Side chain choices for a nanobody against an AraC-type protein

A lone tryptophan sits in one of the strands of this site, in a stretch that runs on through a short turn into alanines, glycines and a leucine. The target is an AraC-type DNA-binding domain-containing protein from Burkholderiales, and the binder is a nanobody. Every structure and binding outcome here was computed rather than measured.

Target: MPQYATIQGHVTYREGDGMPIAIPQGPVELTHAADSVTLSWQESNGAAGLAALPRDQFERYVREGLIALQN

Starting binder: DVQLVESGGGLVQPGGSLRLSCAASGFTSSIGAMSWFRQAPGKEREFIGAISVSSGRIYYAVSEKGRFTISRDNSKNTLYLQMNSLRPEDTAVYYCAALVRGSYFSKAENLDYWGQGTLVTVSS

Co-folded model of the target and the binder:
């Protein structure tokens, strides 16, 4: 499974009932699990974060071209 | 609940080294990232660096210039901060913190659990 991808559009995640939080465009590292994919990143200003997406949501973003997988 | 306990702080001379530890216990399987912060007297907490538990990738603050190294012992749920070439301006309380939910682990307001801190004093 790919370990890297690029966010190329408006991709969000949500923890619980909070507001959706945007994942910045650019490179992300992927960690695959059976029911989720965790994305992690660091921006040029040093801000660093992670988000876990349900696998079906991640796959939708890939199909829509908002997440581009790298070989 | 997650509990974090820092250790390894103390008094050290300029140019010296210290290794800080942060032992995590409790519901540690929920932790997505672990971060080191420090707070000097009269200043806000400053991000030093972090590890993503899921990927093992280590992140450092942009201002970090290679004197500090983060590592983690997965079998013991222990995060380390190796500090070398210490200077008086490194004097601070050093905090370990953990992120459970997704967000920026480089921003103190987003961290879910905090240790009590360990004091590092760099002085002649």
């Amino acid at each position: 499974m790919p370990q890297y991808a690029t966010i190329q559009g408006h991709v969000t995640y949500r923890e619980g009932d909070g507001m959706p939080i945007a994942i910045p465009q650019g490179p992300v590292e992927l960690t695959h699990a059976a029911d989720s994919v965790t994305l992690s990143w660091q921006e040029s200003n040093g801000a660093a974060g992670l988000a876990a997406l349900p696998r079906d949501q991640f796959e939708r973003y890939v199909r829509e071209g908002l997440i581009a997988l790298q070989n | 609940d997650v509990q974090l306990v820092e250790s390894g702080g103390g008094l050290v001379q300029p140019g010296g080294s210290l290794r800080l530890s942060c032992a995590a216990s409790g519901f540690t399987s929920s932790i997505g990232a672990m971060s080191w912060f420090r707070q000097a007297p009269g200043k806000e907490r400053e991000f030093i660096g972090a590890i993503s538990v899921s990927s093992g990738r280590i992140y450092y603050a942009v201002s970090e210039k290679g004197r500090f190294t983060i590592s983690r012992d997965n079998s013991k749920n222990t995060l380390y901060l190796q500090m070398n070439s210490l200077r008086p301006e490194d004097t601070a309380v050093y905090y370990c913190a953990a992120l459970v939910r997704g967000s920026y682990f480089s921003k103190a307001e987003n961290l879910d659990y905090w240790g009590q801190g360990t004091l590092v004093t760099v002085s002649s």

Numbering is sequential along each chain. Each candidate was compared with its parent, the best design up to that point.

The Ser103Gly candidate, in CDR3, was a keeper, predicted to bind better. Position 103 retained its backbone hydrogen bond with target Leu50, although it and binder Gly102 lost their bonds to target Tyr13. Glycine's flexibility may have suited this version of the loop.

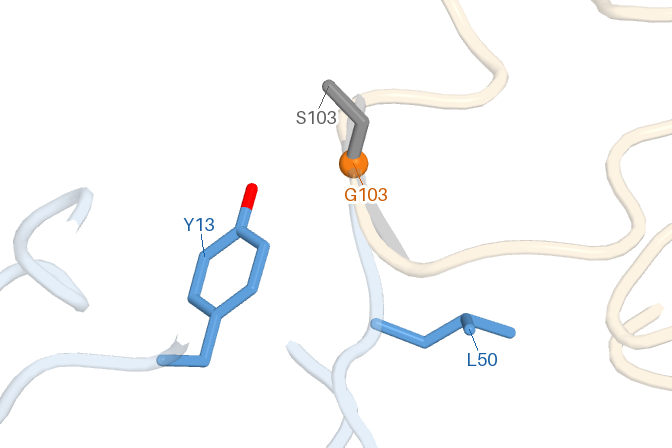
Ser103Gly near target Tyr13 and Leu50, with the old side chain in gray, the new in orange and target residues in blue. Throughout, dashed lines are the polar contacts of just the one model drawn; the text follows the consensus of the predictions, so the two can differ.

With Gly103Ala, predicted affinity fell, so glycine stayed. The bond to target Leu50 survived, and binder Gly102 even gained a backbone bond to target Glu15. The contacts did not explain the decline.

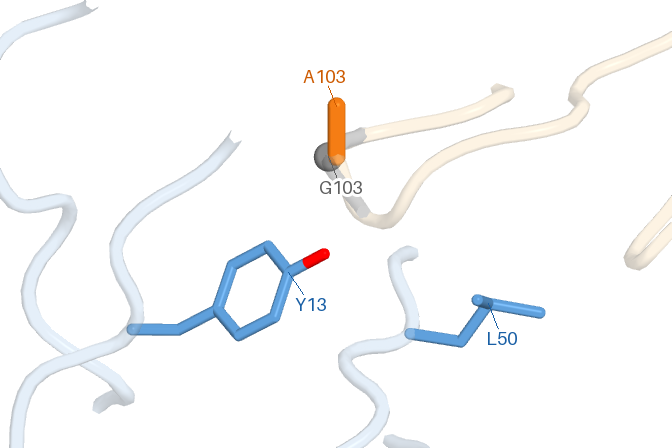
Gly103Ala near target Tyr13 and Leu50.

Phe105Ser, also in CDR3, was predicted to be highly detrimental. Phenylalanine had lain across target Ala48, Gly49 and Leu50 while pairing its backbone with Ala48. The serine candidate could not be placed reliably, perhaps because that flat, nonpolar patch had lost its cover.

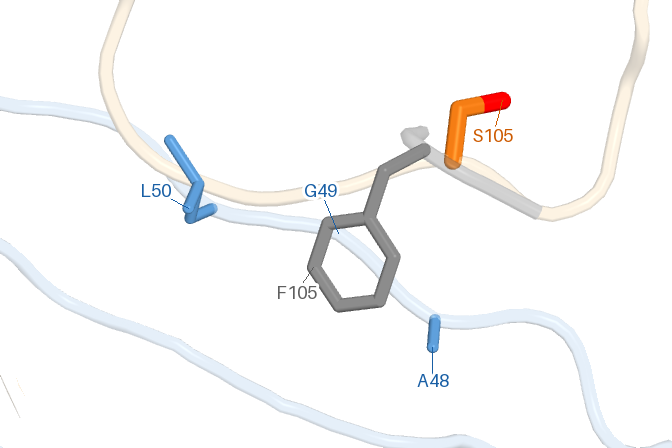
Phe105Ser overlaid on the parent's pose, with target Ala48, Gly49 and Leu50.

Next door, Ser106Ile performed far worse than the parent in the prediction and gave no dependable pose. Serine had nestled against target Ala47 and Ala48, bonding to the Ala48 backbone through both its own backbone and its hydroxyl. Isoleucine lacks that hydroxyl and was probably too bulky.

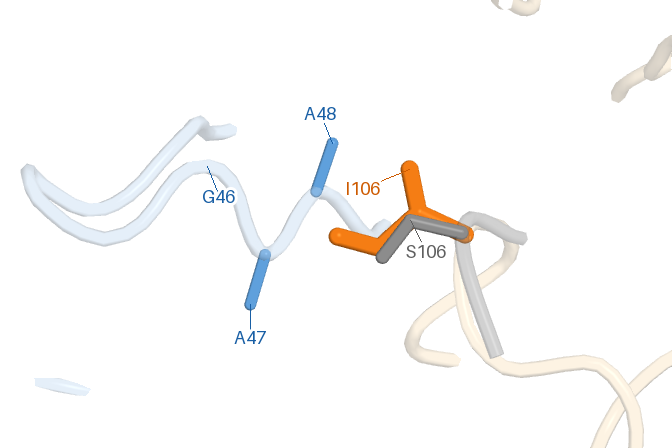
Ser106Ile overlaid on the parent's pose, with target Gly46, Ala47 and Ala48.

The CDR3 pair Tyr104Ile/Asn110Tyr made modelled binding much weaker. Tyrosine 104 had hydrogen-bonded to target Trp41 and Glu43 and rested against both, plus Ala47 and Ala48. Isoleucine only grazed target Tyr13, and binder Ser106 lost contact with target Ala47. Position 110 made no lasting contact before or after, but this pair alone could not apportion the blame.

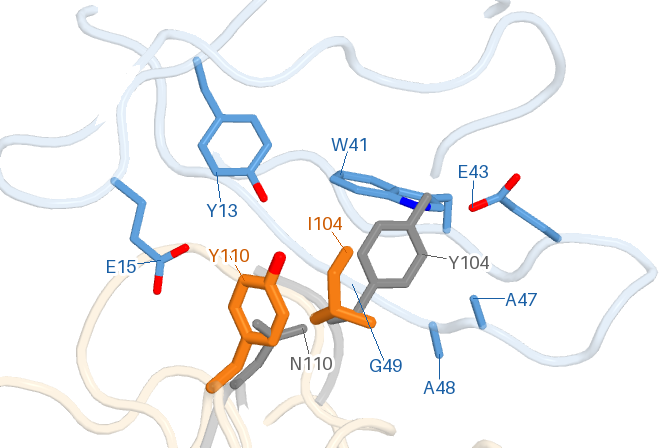
Tyr104Ile/Asn110Tyr with target residues including Tyr13, Trp41 and Glu43.

The computed affinity of Tyr104Ile alone came out far behind the parent's, so this mutation was enough to do the damage. Isoleucine touched target Trp41 and Ala48 but made neither hydrogen bond, suggesting that hydrophobic contact could not replace a ring tipped with a hydroxyl.

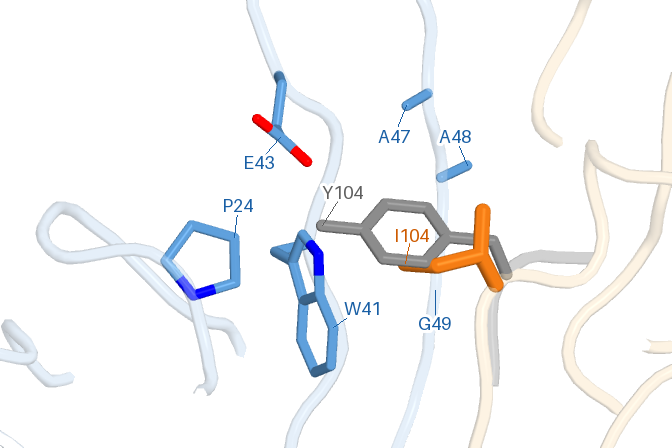
Tyr104Ile near target Trp41, Glu43, Ala47 and Ala48.

Tyr59Ile, in CDR2, was one to drop, predicted to bind far worse. Like tyrosine, isoleucine leaned on target Gln42 and Ala48, but the hydrogen bond to target Ser40 disappeared. That pointed to the tyrosine hydroxyl as an important anchor.

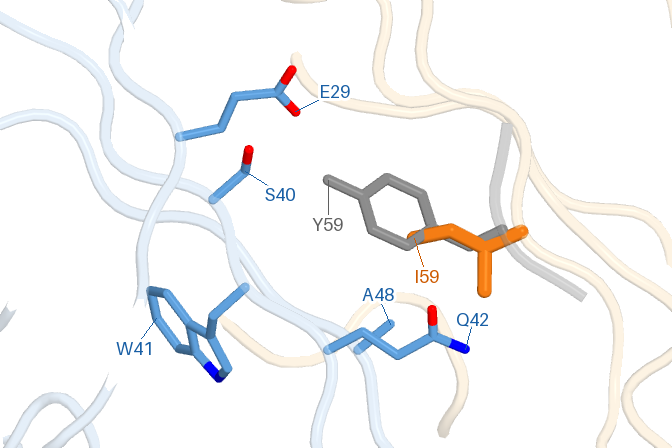
Tyr59Ile near target Ser40, Gln42 and Ala48.

For Ala33Met, in CDR1, expected affinity fell steeply. Methionine pressed against target Leu50, which alanine had only brushed, and binder Arg57 gained packing with target Glu29. However, binder Tyr59 came away from target Ala48, so the added bulk may have disturbed the neighboring fit.

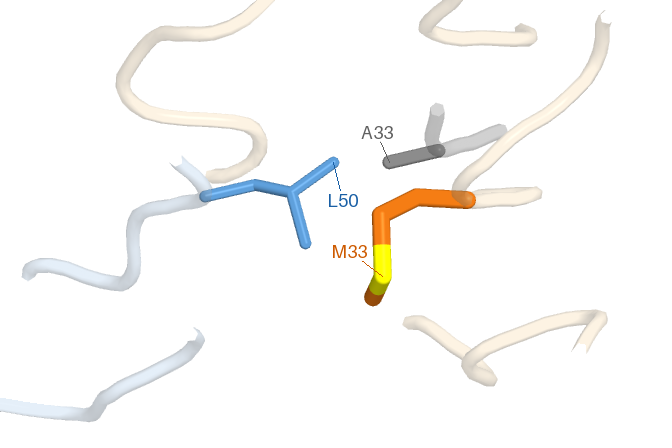
Ala33Met beside target Leu50.

Ser54Arg, in CDR2, was predicted to be neutral and was not carried forward. Serine had sat against target Thr31, whereas arginine merely skimmed Thr31 and Thr38. There seemed to be room for a long side chain, but no reward for its charge.

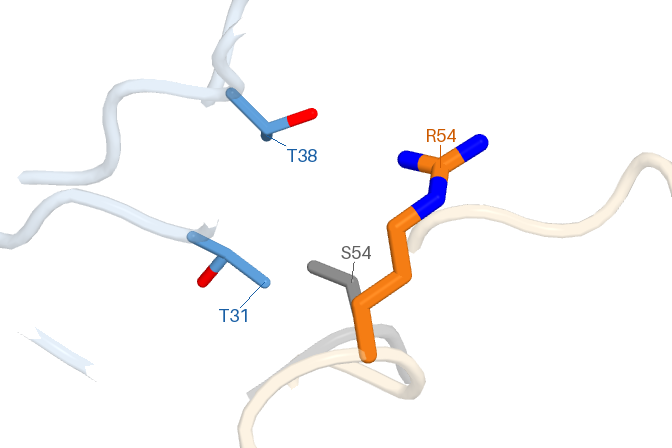
Ser54Arg near target Thr31 and Thr38.

Ala33Phe fared far worse than the parent in the modelling. Alanine had lightly touched target Leu50, and with phenylalanine no trustworthy arrangement emerged. Together with the methionine result, this suggested little spare room at position 33.

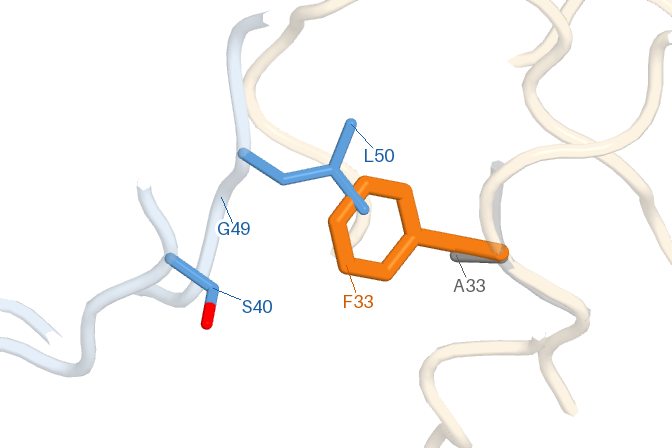
Ala33Phe overlaid on the parent's pose, with target Ser40, Gly49 and Leu50.

Gly102Ser, in CDR3, made predicted binding stronger and joined Gly103 in the parent. Glycine had been only loosely in touch with target Tyr13, Glu15, Leu50 and Ala51. Serine settled against Tyr13 and Ala51 and hydrogen-bonded to the backbone of target Ala52, plausibly fastening the loop farther along the strand.

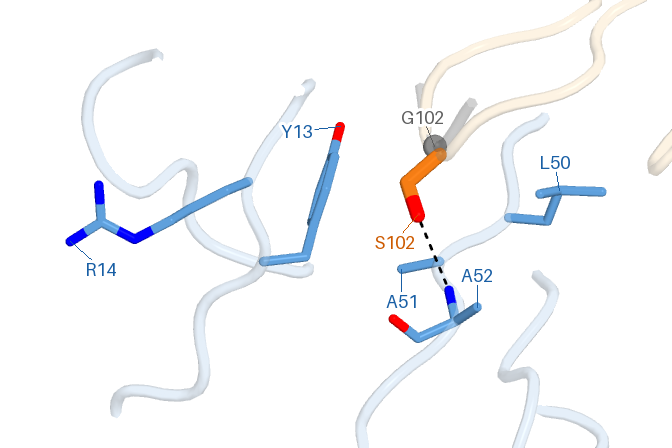
Gly102Ser near target Tyr13, Ala51 and Ala52.

Tyr59Ser came out behind this new parent in computed affinity. Serine touched target Gln42 and hydrogen-bonded to it, but gave up the bond to target Ser40 and the contact with Ala48. Its hydroxyl apparently sat on too short a stalk.

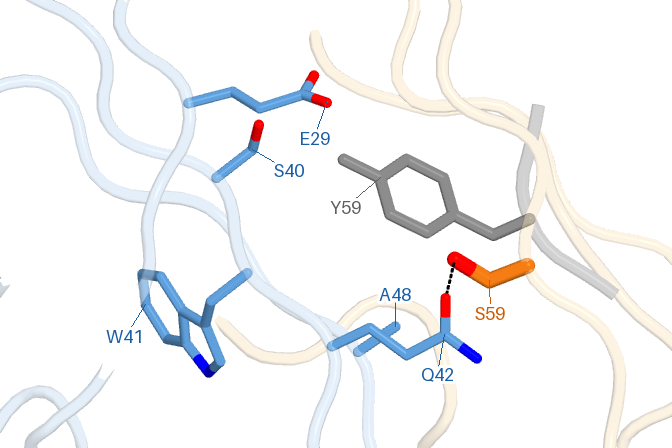
Tyr59Ser near target Ser40, Gln42 and Ala48.

Tyr59Thr was also dropped, with worse predicted binding. Threonine kept contact with target Gln42 and Ala48 and bonded to Gln42, while binder Ser55 picked up target Glu29. Meanwhile, binder Tyr60 lost its backbone bond to Gln42, and binder Ser106 its packing against Ala48. All three replacements for Tyr59 lacked the bond to target Ser40, a likely common cause.

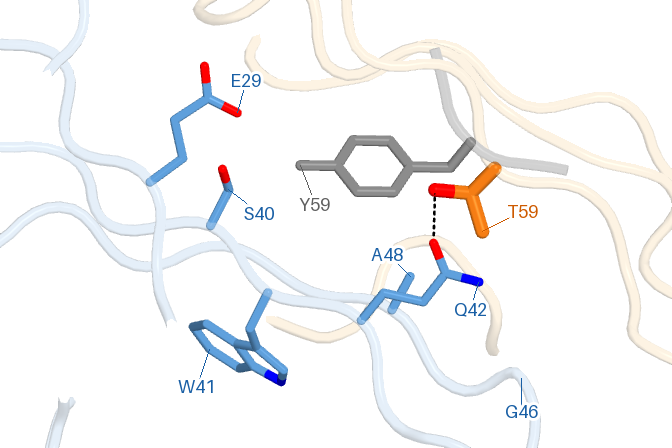
Tyr59Thr near target Glu29, Ser40, Gln42 and Ala48.

With Phe105Trp, modelled affinity fell sharply. Phenylalanine's fit over target Ala48, Gly49 and Leu50 gave way to an uncertain pose. Being aromatic was evidently not enough, and the larger indole may not have fitted.

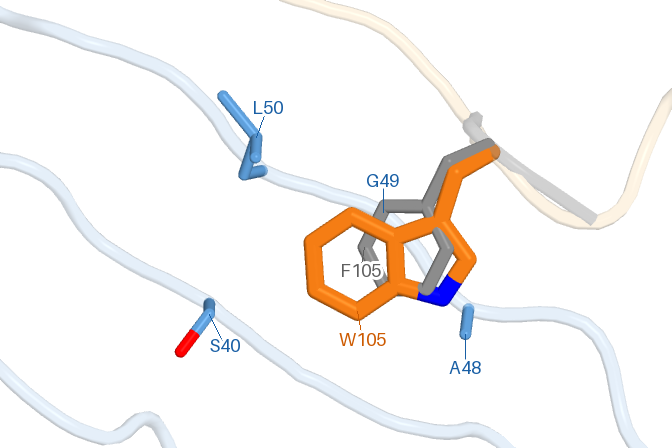
Phe105Trp near target Ser40, Ala48, Gly49 and Leu50.

Phe105Gln was predicted to be very harmful to binding, again without a reliable placement. A flexible, polar side chain is an unlikely match for the patch that phenylalanine covered. Taken with serine and tryptophan, it suggested that both shape and nonpolar character mattered here.

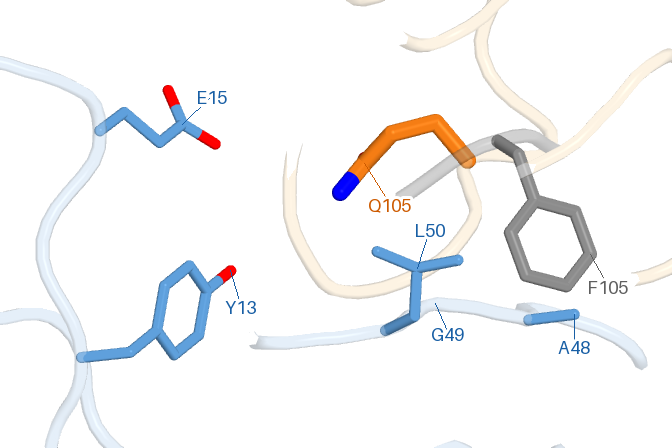
Phe105Gln overlaid on the parent's pose, near target Ala48, Gly49 and Leu50.

Gly32Gln/Ser54Ile outperformed the parent in the prediction and took its place. In CDR1, glutamine lay against target Leu50, which glycine had scarcely reached. In CDR2, isoleucine kept the contact with target Thr31 and added Thr38, perhaps meeting the threonine methyl groups. Neither mutation was tried alone, so the credit belonged to the pair.

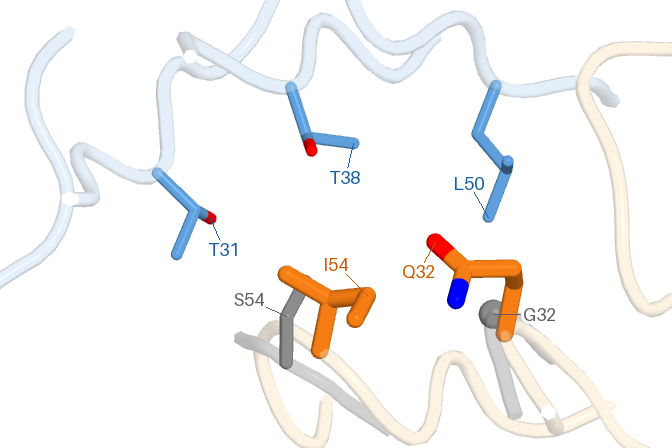
Gly32Gln/Ser54Ile near target Thr31, Thr38 and Leu50.

Tyr104Arg made expected binding much weaker. Tyrosine's hydrogen bonds to target Trp41 and Glu43 vanished along with its close packing, leaving glancing contacts with target Tyr13, Glu15, Glu43, Ala48 and Gly49. Despite the nearby glutamates, arginine seemed no more able than isoleucine to stand in for the ring and hydroxyl.

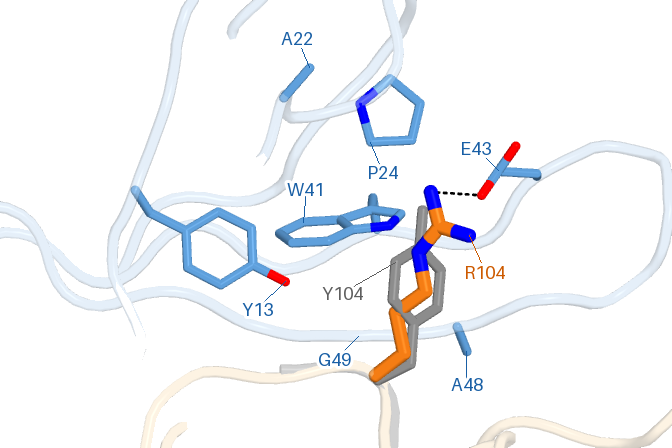
Tyr104Arg near target Tyr13, Trp41, Glu43 and Ala48.

Gly103Ala, tried on the updated parent, came out about even in predicted affinity, and glycine was retained. Alanine preserved the backbone bond with target Leu50 and added contact with target Glu15, which also formed a salt bridge with binder Arg101. Those gains may have offset the cost seen earlier, so the effect of this mutation appeared to depend on the surrounding sequence.

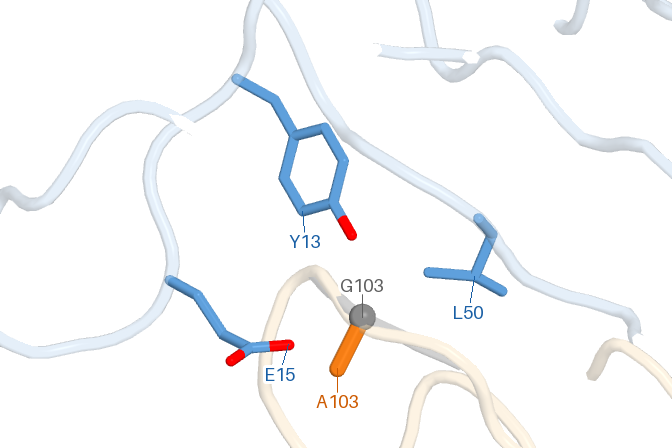
Gly103Ala near target Tyr13, Glu15 and Leu50.

The best design overall carried Gly32Gln/Ser54Ile/Gly102Ser/Ser103Gly. It was predicted to bind far better than the starting binder, with a confidently modelled interface.

Final binder: DVQLVESGGGLVQPGGSLRLSCAASGFTSSIQAMSWFRQAPGKEREFIGAISVISGRIYYAVSEKGRFTISRDNSKNTLYLQMNSLRPEDTAVYYCAALVRSGYFSKAENLDYWGQGTLVTVSS

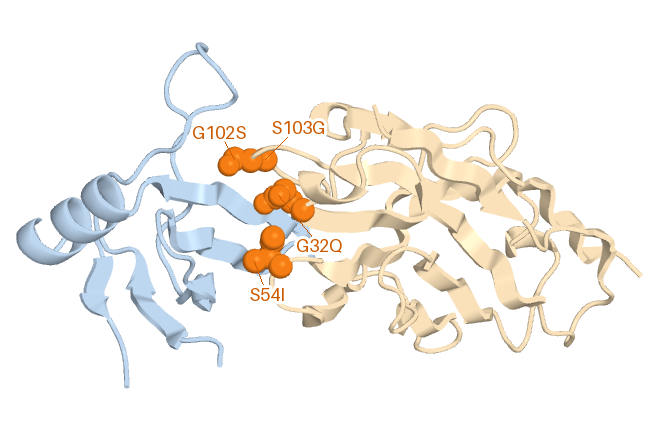
The whole final complex, with the target in pale blue, the binder in pale orange and side chains that differ from the start as orange spheres.

The predictions favored a binder whose CDR3 ran along the target strand, with the backbone of binder positions 103, 105 and 106 bonding to target Leu50 and Ala48. Three binder aromatics appeared to carry the interface: Tyr104 reaching target Trp41 and Glu43, Phe105 covering target Ala48 through Leu50, and Tyr59 reaching target Ser40.

Around them, the predictions favored small hydroxyl side chains at binder positions 102 and 106, where serine could bond to the target backbone, along with alanine at 33 and glycine at 103, where alanine was tolerated only in the later parent. Binder Gln32 and Ile54 were favored together for packing against target Leu50 and the two threonines. The changes to avoid were bulk at binder positions 33 and 106 and the tested replacements of the three aromatics, even those that kept part of the packing.